The target was a DUF3060 domain-containing protein from an unclassified Acinetobacter, possibly a single domain of it.

Target sequence: MTHSQIIISSPDTVASYDCAGRSVNIPAPDSRITLKGSCPMITIAGPNTTVYVESVNKINIYGPNSKVYYQKSTHPSRQVSINAVGPGSAAYKR

Starting nanobody, numbered sequentially along the chain: QVQLVESGGGLAKPGGSLRLSCVATGTSFDIFLMGWYRQAPGKDRELVAEITFDGLITYADSVKGRFTISRDDAKNAVYLQMSDLKSEDTAVYYCNILAVLRGRRPSDIDEYWGQGTRVTVSS

Computed backbone of the complex, before any changes:
Amino acid sequence: MTHSQIIISSPDTVASYDCAGRSVNIPAPDSRITLKGSCPMITIAGPNTTVYVESVNKINIYGPNSKVYYQKSTHPSRQVSINAVGPGSAAYKR
Amino acid sequence: QVQLVESGGGLAKPGGSLRLSCVATGTSFDIFLMGWYRQAPGKDRELVAEITFDGLITYADSVKGRFTISRDDAKNAVYLQMSDLKSEDTAVYYCNILAVLRGRRPSDIDEYWGQGTRVTVSS
């Protein structure tokens, strides 16, 4: 069974979304995104994008200079998995 | 550049209240996150509360239900209303802001810290 996902594709997006257990795909460049609730997986293909996420399990960052700030893991017994591939990309625990 | 001015610390009795204020001034900037950290003697600095540019609020479990963060966008200010204070709340409290200068990329975030304001809770 496939789960629905949130896709944020428009450049220069400044917005919030409640993940509600969905994964998030962000091809959007130059954006500032807040993700509320449980967001099991976040994938960022867009460059120059900053994301704050409340609860996450896996973070994939392919876009250059894109950054994620996260609070906690969706799985209390597991650390957040971070794959920061893009040049200058990073994820930071708050 | 951004300058942070903190106020409102001091001495309180257990069960008492204090309100911390932090005002950010400087060149045109957009705030991404703002909040409060604290550091007790011999301990690491820890997040107390933070609020995002669009209003998502996070509290440390130890203060939830007792502390309230709020902001005043017209003044570029963030406040921490502390109620039902406990001896464990004794620490230096620091204002923290993540901001980007206008005209810069959203990923060009800079971090700013206040000098700290001391809160002491003792009987």
């Amino acid at each position: 069974m496939t789960h629905s996902q949130i896709i944020i594709s428009s450049p220069d997006t400044v917005a919030s979304y409640d993940c509600a257990g969905r994964s998030v795909n962000i091809p959007a460049p130059d954006s500032r995104i807040t993700l509320k609730g449980s967001c099991p997986m976040i994938t960022i293909a867009g460059p120059n994008t900053t994301v704050y996420v409340e609860s996450v399990n896996k973070i994939n960052i392919y876009g250059p200079n894109s950054k994620v700030y996260y609070q906690k893991s969706t799985h209390p017994s597991r650390q957040v998995s971070i794959n920061a591939v893009g040049p200058g990309s990073a994820a930071y625990k708050r | 550049q951004v300058q942070l001015v903190e106020s409102g610390g001091g001495l309180a009795k257990p069960g008492g209240s204090l309100r911390l204020s932090c005002v950010a001034t400087g060149t045109s900037f957009d705030i991404f996150l703002m909040g409060w950290y604290r550091q007790a003697p011999g301990k690491d600095r820890e997040l107390v509360a933070e609020i995002t540019f669009d209003g998502l609020i996070t509290y440390a479990d130890s203060v939830k239900g007792r502390f309230t963060i709020s902001r005043d966008d017209a003044k570029n200010a963030v406040y921490l209303q502390m109620s039902d204070l406990k001896s464990e709340d004794t620490a230096v409290y620091y204002c923290n802001i993540l901001a980007v200068l206008r005209g810069r990329r959203p990923s060009d975030i800079d971090e700013y810290w206040g000098q700290g304001t001391r809160v002491t809770v003792s009987s």

Nothing was measured: all structures and effects on binding are computational predictions.

The first variant carried L33D in the binder's CDR1, where leucine had rested against target Y52 and R94. The change probably left the binder holding the target far less tightly, and it was discarded. No reliable pose emerged. Although aspartate might have paired with arginine, burying a charge against the tyrosine ring was presumably too costly.

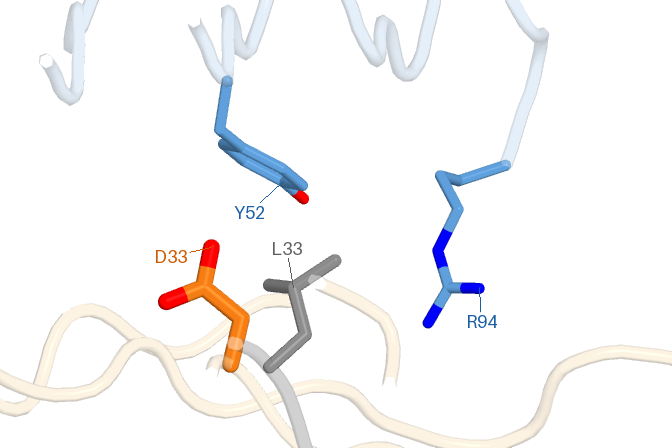
L33D laid onto the earlier pose, with the old side chain in gray, the new one in orange, and target Y52 and R94 in blue. Dashes in these pictures mark polar contacts in a single prediction; the discussion ignores those that don't recur across predictions.

S107T altered a CDR3 serine that touched target N48 and N65 and hydrogen-bonded to the N65 backbone. The variant was predicted to be detrimental and was dropped. Its placement on the target was uncertain. Threonine retains the hydroxyl but adds a methyl branch, which may have crowded the loop.

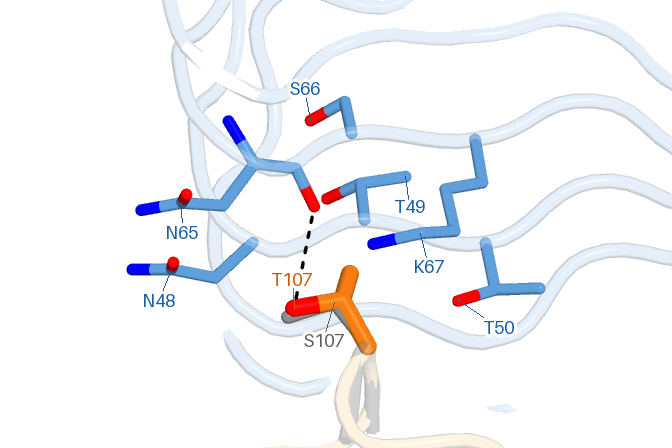
S107T near target N48, T50 and N65.

In CDR2, T58N replaced a threonine that hydrogen-bonded to target Y52 and lay against Q71. The change was expected to improve binding, and the variant became the parent sequence. Asparagine kept the Q71 contact but lost the hydrogen bond, while binder E50 lost its bond to target Q71 and binder E111 its salt bridge to target R94. These contacts did not explain the gain.

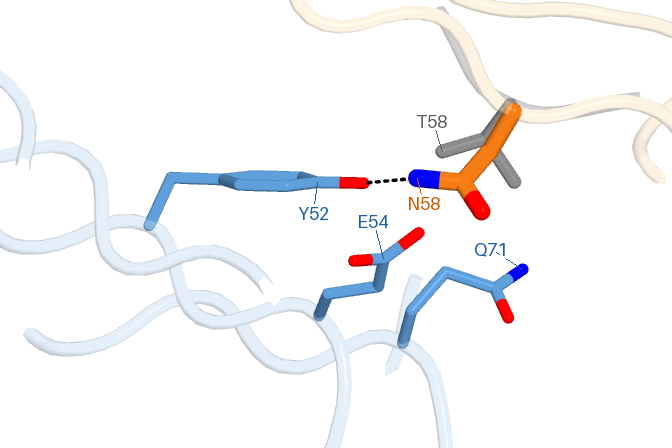
T58N with target Y52, E54 and Q71.

L33V shortened the CDR1 leucine that met target Y52 and R94. Applied to this binder, it was predicted to be beneficial and joined T58N in the parent sequence. Valine touched only Y52. In CDR3, P106 and S107 gained hydrogen bonds to target R32 and N48, respectively, while CDR2 lost some contact with target V14 and T34. A smaller, still nonpolar residue may have let the binder settle more favorably.

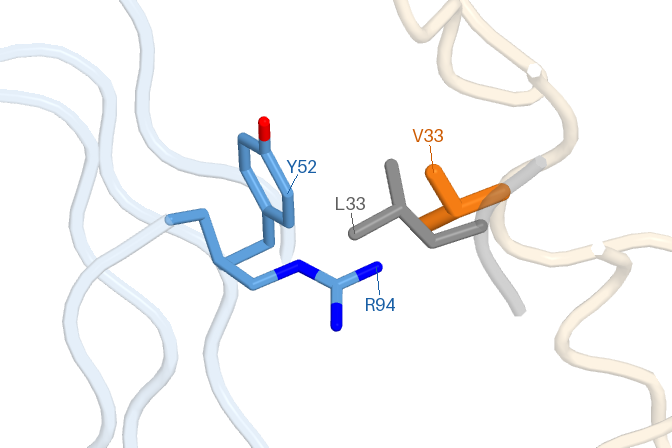
L33V beside target Y52 and R94.

S107G removed the side chain of the CDR3 serine, which by now touched target D30 and bonded to the N48 backbone. This was likely an improvement, and it entered the parent sequence. The glycine backbone hydrogen-bonded to the backbone of target D30 and to T50, and binder N96 and E111 regained their links to target R94. Glycine's small size and flexibility plausibly allowed a closer approach than serine or threonine did.

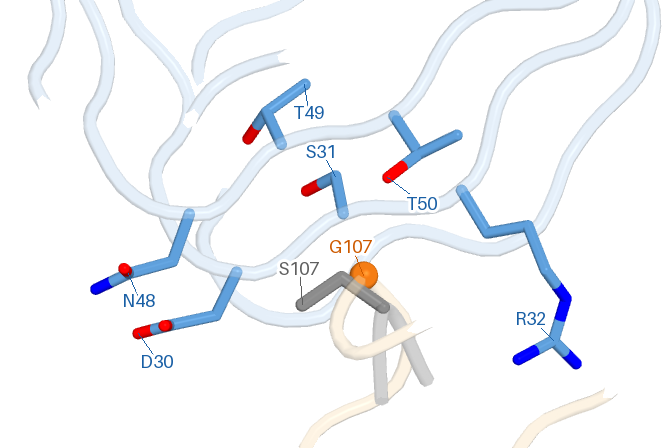
S107G among target D30, R32, N48 and T50.

G107D put an acidic side chain on that glycine, whose backbone bonded to target D30 and T50. It probably left the binder much more weakly attached and was not kept. Aspartate touched target N48, both hydrogen bonds disappeared, and binder P106 lost contact with target D12 and V14. Added bulk and negative charge near an acidic patch may have displaced the loop.

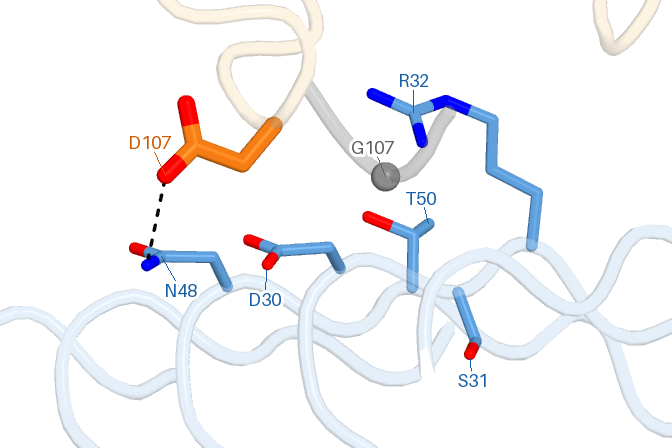
G107D with target D30, N48 and T50.

At the base of CDR3, N96G removed an asparagine that hydrogen-bonded to target R94. The computed verdict was detrimental, so asparagine stayed. Glycine made no persistent target contact, and the salt bridge between binder E111 and R94 also vanished. The asparagine may have helped hold the arginine where other binder residues could reach it.

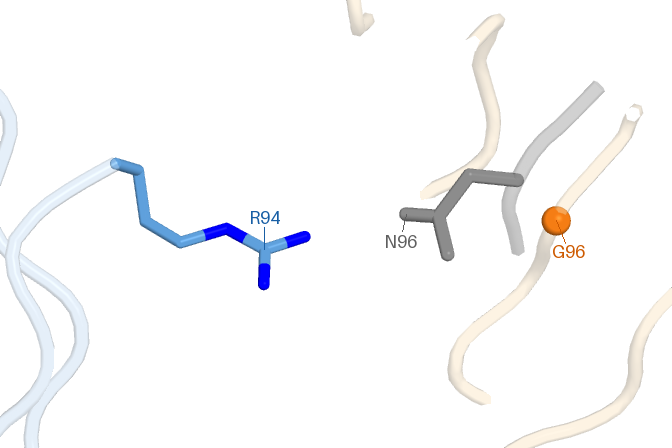
N96G and target R94.

R105D reversed the charge of a CDR3 arginine that formed salt bridges with target D12 and D30. The change was expected to weaken binding and was set aside. Aspartate touched target N48 and sat close to the similarly charged D30. Trading attraction for repulsion offered the simplest explanation.

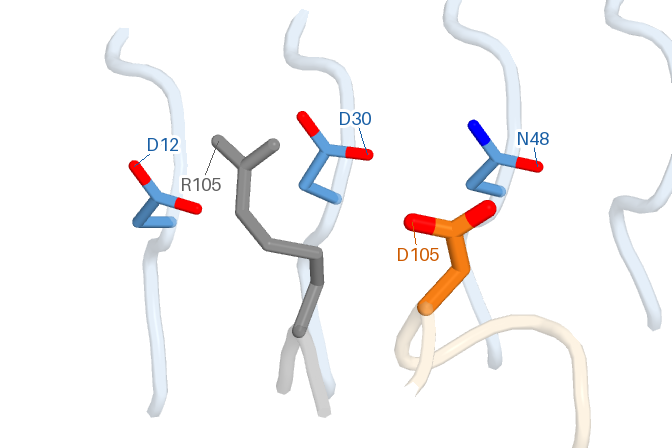
R105D near target D12, D30 and N48.

R105K exchanged the same arginine, paired with target D12 and D30, for lysine. In this binder the change was predicted to be roughly neutral, and the parent sequence kept arginine. Lysine preserved the D30 salt bridge and touched N48, but no longer paired with D12. Together with R105D, this suggested that positive charge near target D30 mattered more than the particular basic residue.

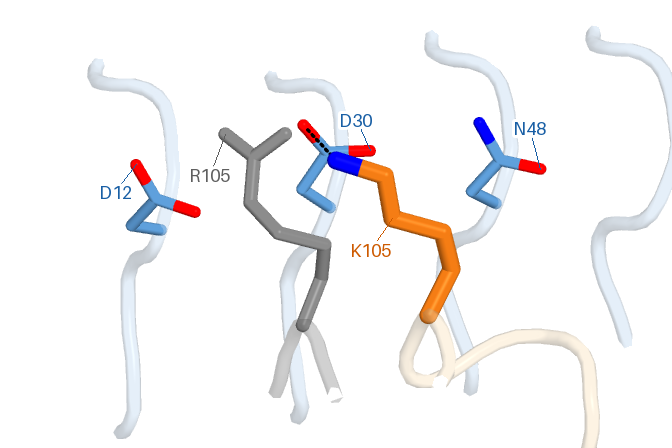
R105K near target D12, D30 and N48.

E111F placed an aromatic ring in CDR3 where glutamate had formed a salt bridge with target R94. It was likely a major setback and was rejected. The complex could not be modelled with confidence. Phenylalanine can stack against arginine, but here it apparently could not replace the charge pairing, or did not fit.

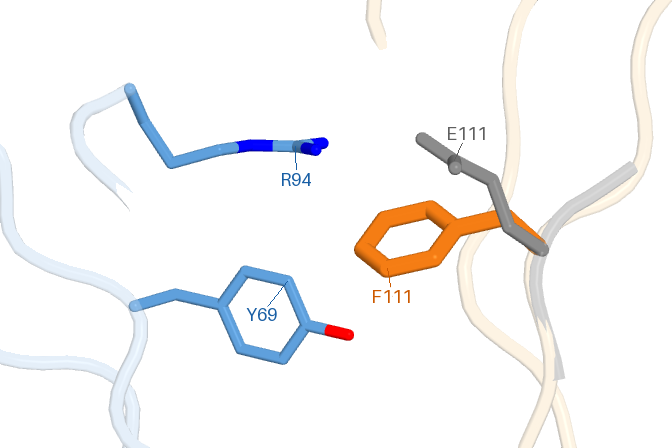
E111F laid onto the earlier pose, with target Y69 and R94.

L56E changed a CDR2 leucine that lay across target K36, Y52 and E54. The variant probably bound far less tightly, and leucine was retained. Glutamate did form a salt bridge with K36, but it lost the Y52 and E54 contacts, and binder F32, D54 and N58 each lost a contact too. The new ion pair seemed poor compensation for nonpolar packing, especially with acidic E54 nearby.

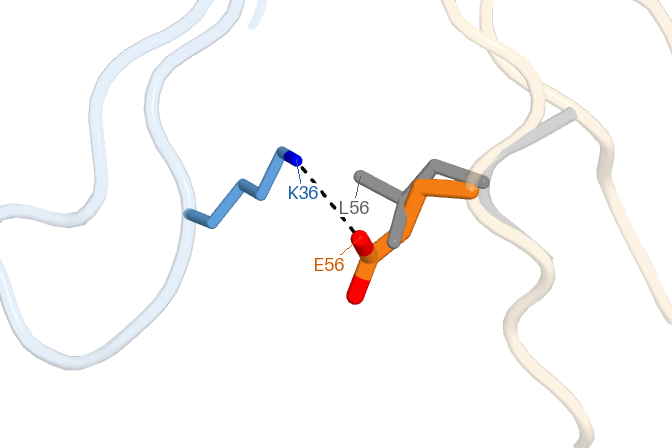
L56E and target K36, with the old binder laid onto the new pose.

T52F enlarged a CDR2 threonine that sat against target Y52. This variant was predicted to be strongly detrimental and went no further. No dependable binding geometry was found. A phenyl ring might in principle have stacked on the tyrosine, but the space occupied by threonine was probably too small for it.

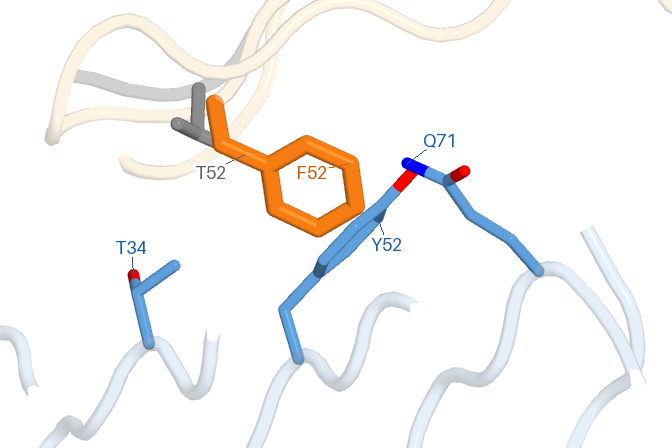
T52F laid onto the earlier pose, with target T34, Y52 and Q71.

In CDR1, F32I replaced a phenylalanine that contacted target R32, I33, T50 and Y52. The change was expected to weaken binding greatly, so the parent sequence stood. The variant's pose was uncertain. Isoleucine is also hydrophobic, but its branched shape presumably could not cover these strand residues as the broad, flat ring had.

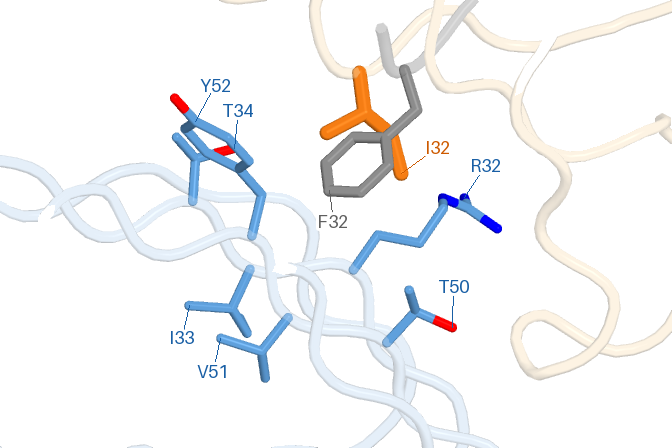
F32I with target R32, I33, T50 and Y52.

G107E introduced glutamate at the CDR3 glycine that bonded through its backbone to target D30 and T50. Applied to the parent sequence, it was predicted to be detrimental and was not adopted. Those bonds were lost, and the new carboxylate lay near target D12 and D30, where repulsion was likely. The predicted penalty was smaller than for aspartate, perhaps because the longer side chain had more freedom to move.

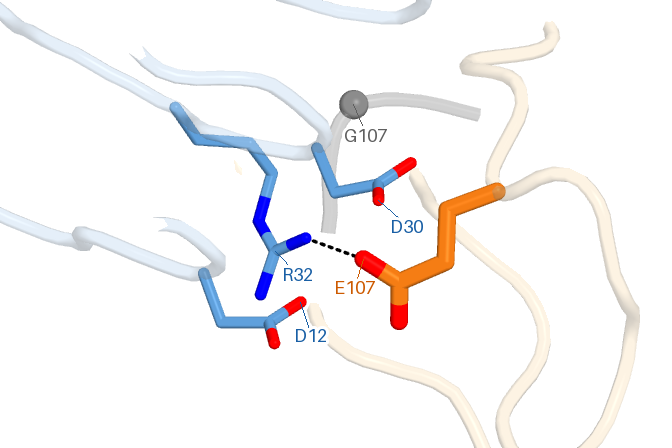
G107E with target D12, D30 and R32, the old binder laid onto the new pose.

E50A truncated a CDR2 glutamate that contacted target Y52 and R94, hydrogen-bonding to the first and forming a salt bridge with the second. This was likely a severe setback, and glutamate was kept. No trustworthy pose was obtained. Alanine could supply neither polar interaction, so the change presumably removed an anchor for both target residues at once.

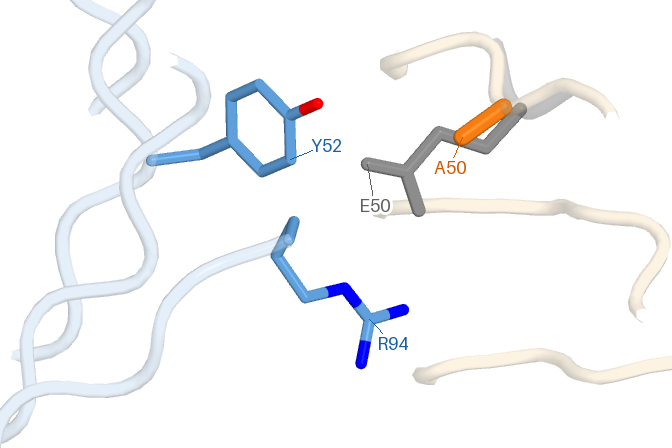
E50A laid onto the earlier pose, with target Y52 and R94.

F32H substituted a smaller, polar ring for the CDR1 phenylalanine spanning target R32, I33, T50 and Y52. It probably loosened binding considerably and was discarded. Histidine still touched R32 and gained a hydrogen bond to T34, but it lost the other contacts. Taken with F32I, this suggested that the site needed a ring that was both large and nonpolar.

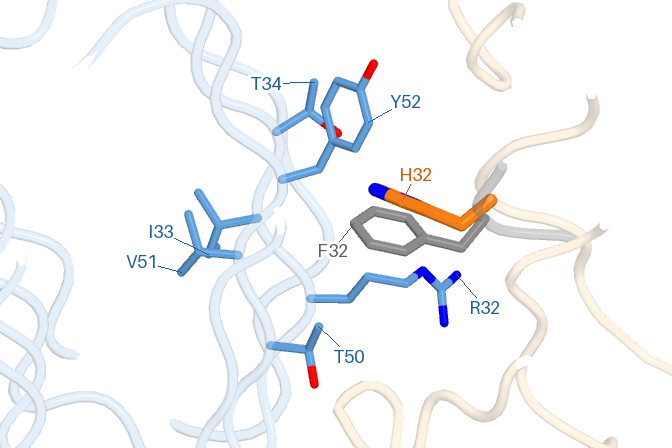
F32H with target R32, T34, T50 and Y52.

D30L replaced the binder's own D30, a CDR1 aspartate that formed a salt bridge with target R32. The computed verdict was strongly detrimental, and the change was not carried forward. Leucine only grazed R32, and binder Y37 and N58 lost their hydrogen bonds to target R94. Losing the charge pair may therefore have shifted the binder more widely.

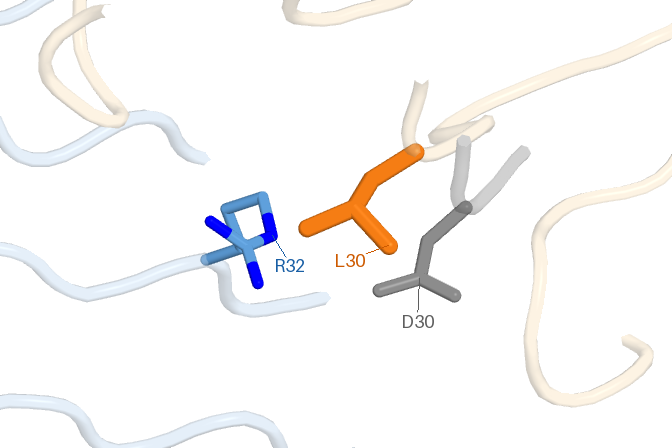
D30L beside target R32.

The best design overall combined L33V, T58N and S107G. It was predicted to bind far better than the starting nanobody, and its interface was modelled with confidence.

Final sequence: QVQLVESGGGLAKPGGSLRLSCVATGTSFDIFVMGWYRQAPGKDRELVAEITFDGLINYADSVKGRFTISRDDAKNAVYLQMSDLKSEDTAVYYCNILAVLRGRRPGDIDEYWGQGTRVTVSS

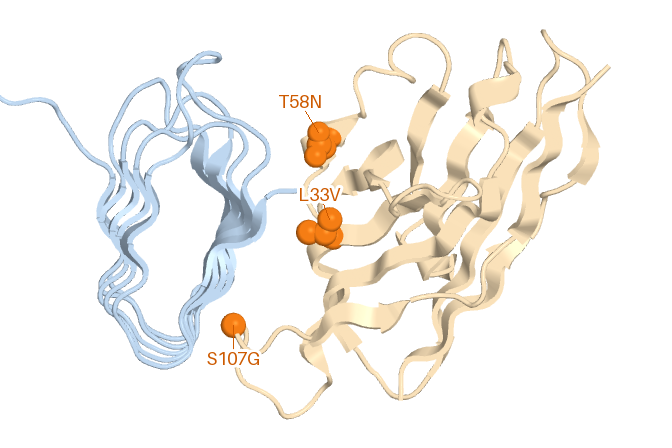
The final complex, with the target in pale blue, the binder in pale orange, and the side chains that differ from the start as orange spheres.

Overall, the predictions favored close-fitting, largely nonpolar side chains on the strands around target Y52: phenylalanine at binder position 32, valine at 33, compact threonine at 52 and leucine at 56. Around this patch they favored complementary charges and hydrogen bonds. Target R94 was met by binder E50, E111 and N96, with further bonds from Y37 and the favored N58, while target R32 was paired with binder D30. The acidic patch at target D12 and D30 suited arginine or lysine at binder position 105, and glycine at 107 allowed the backbone to bond to the target.

The predictions disfavored acidic residues at binder positions 33, 56, 105 and 107, extra bulk at 52 or 107, a smaller or polar replacement for F32, and removal of the partners of either target arginine. A new salt bridge or hydrogen bond was not favored when it came at the expense of the packing around target Y52.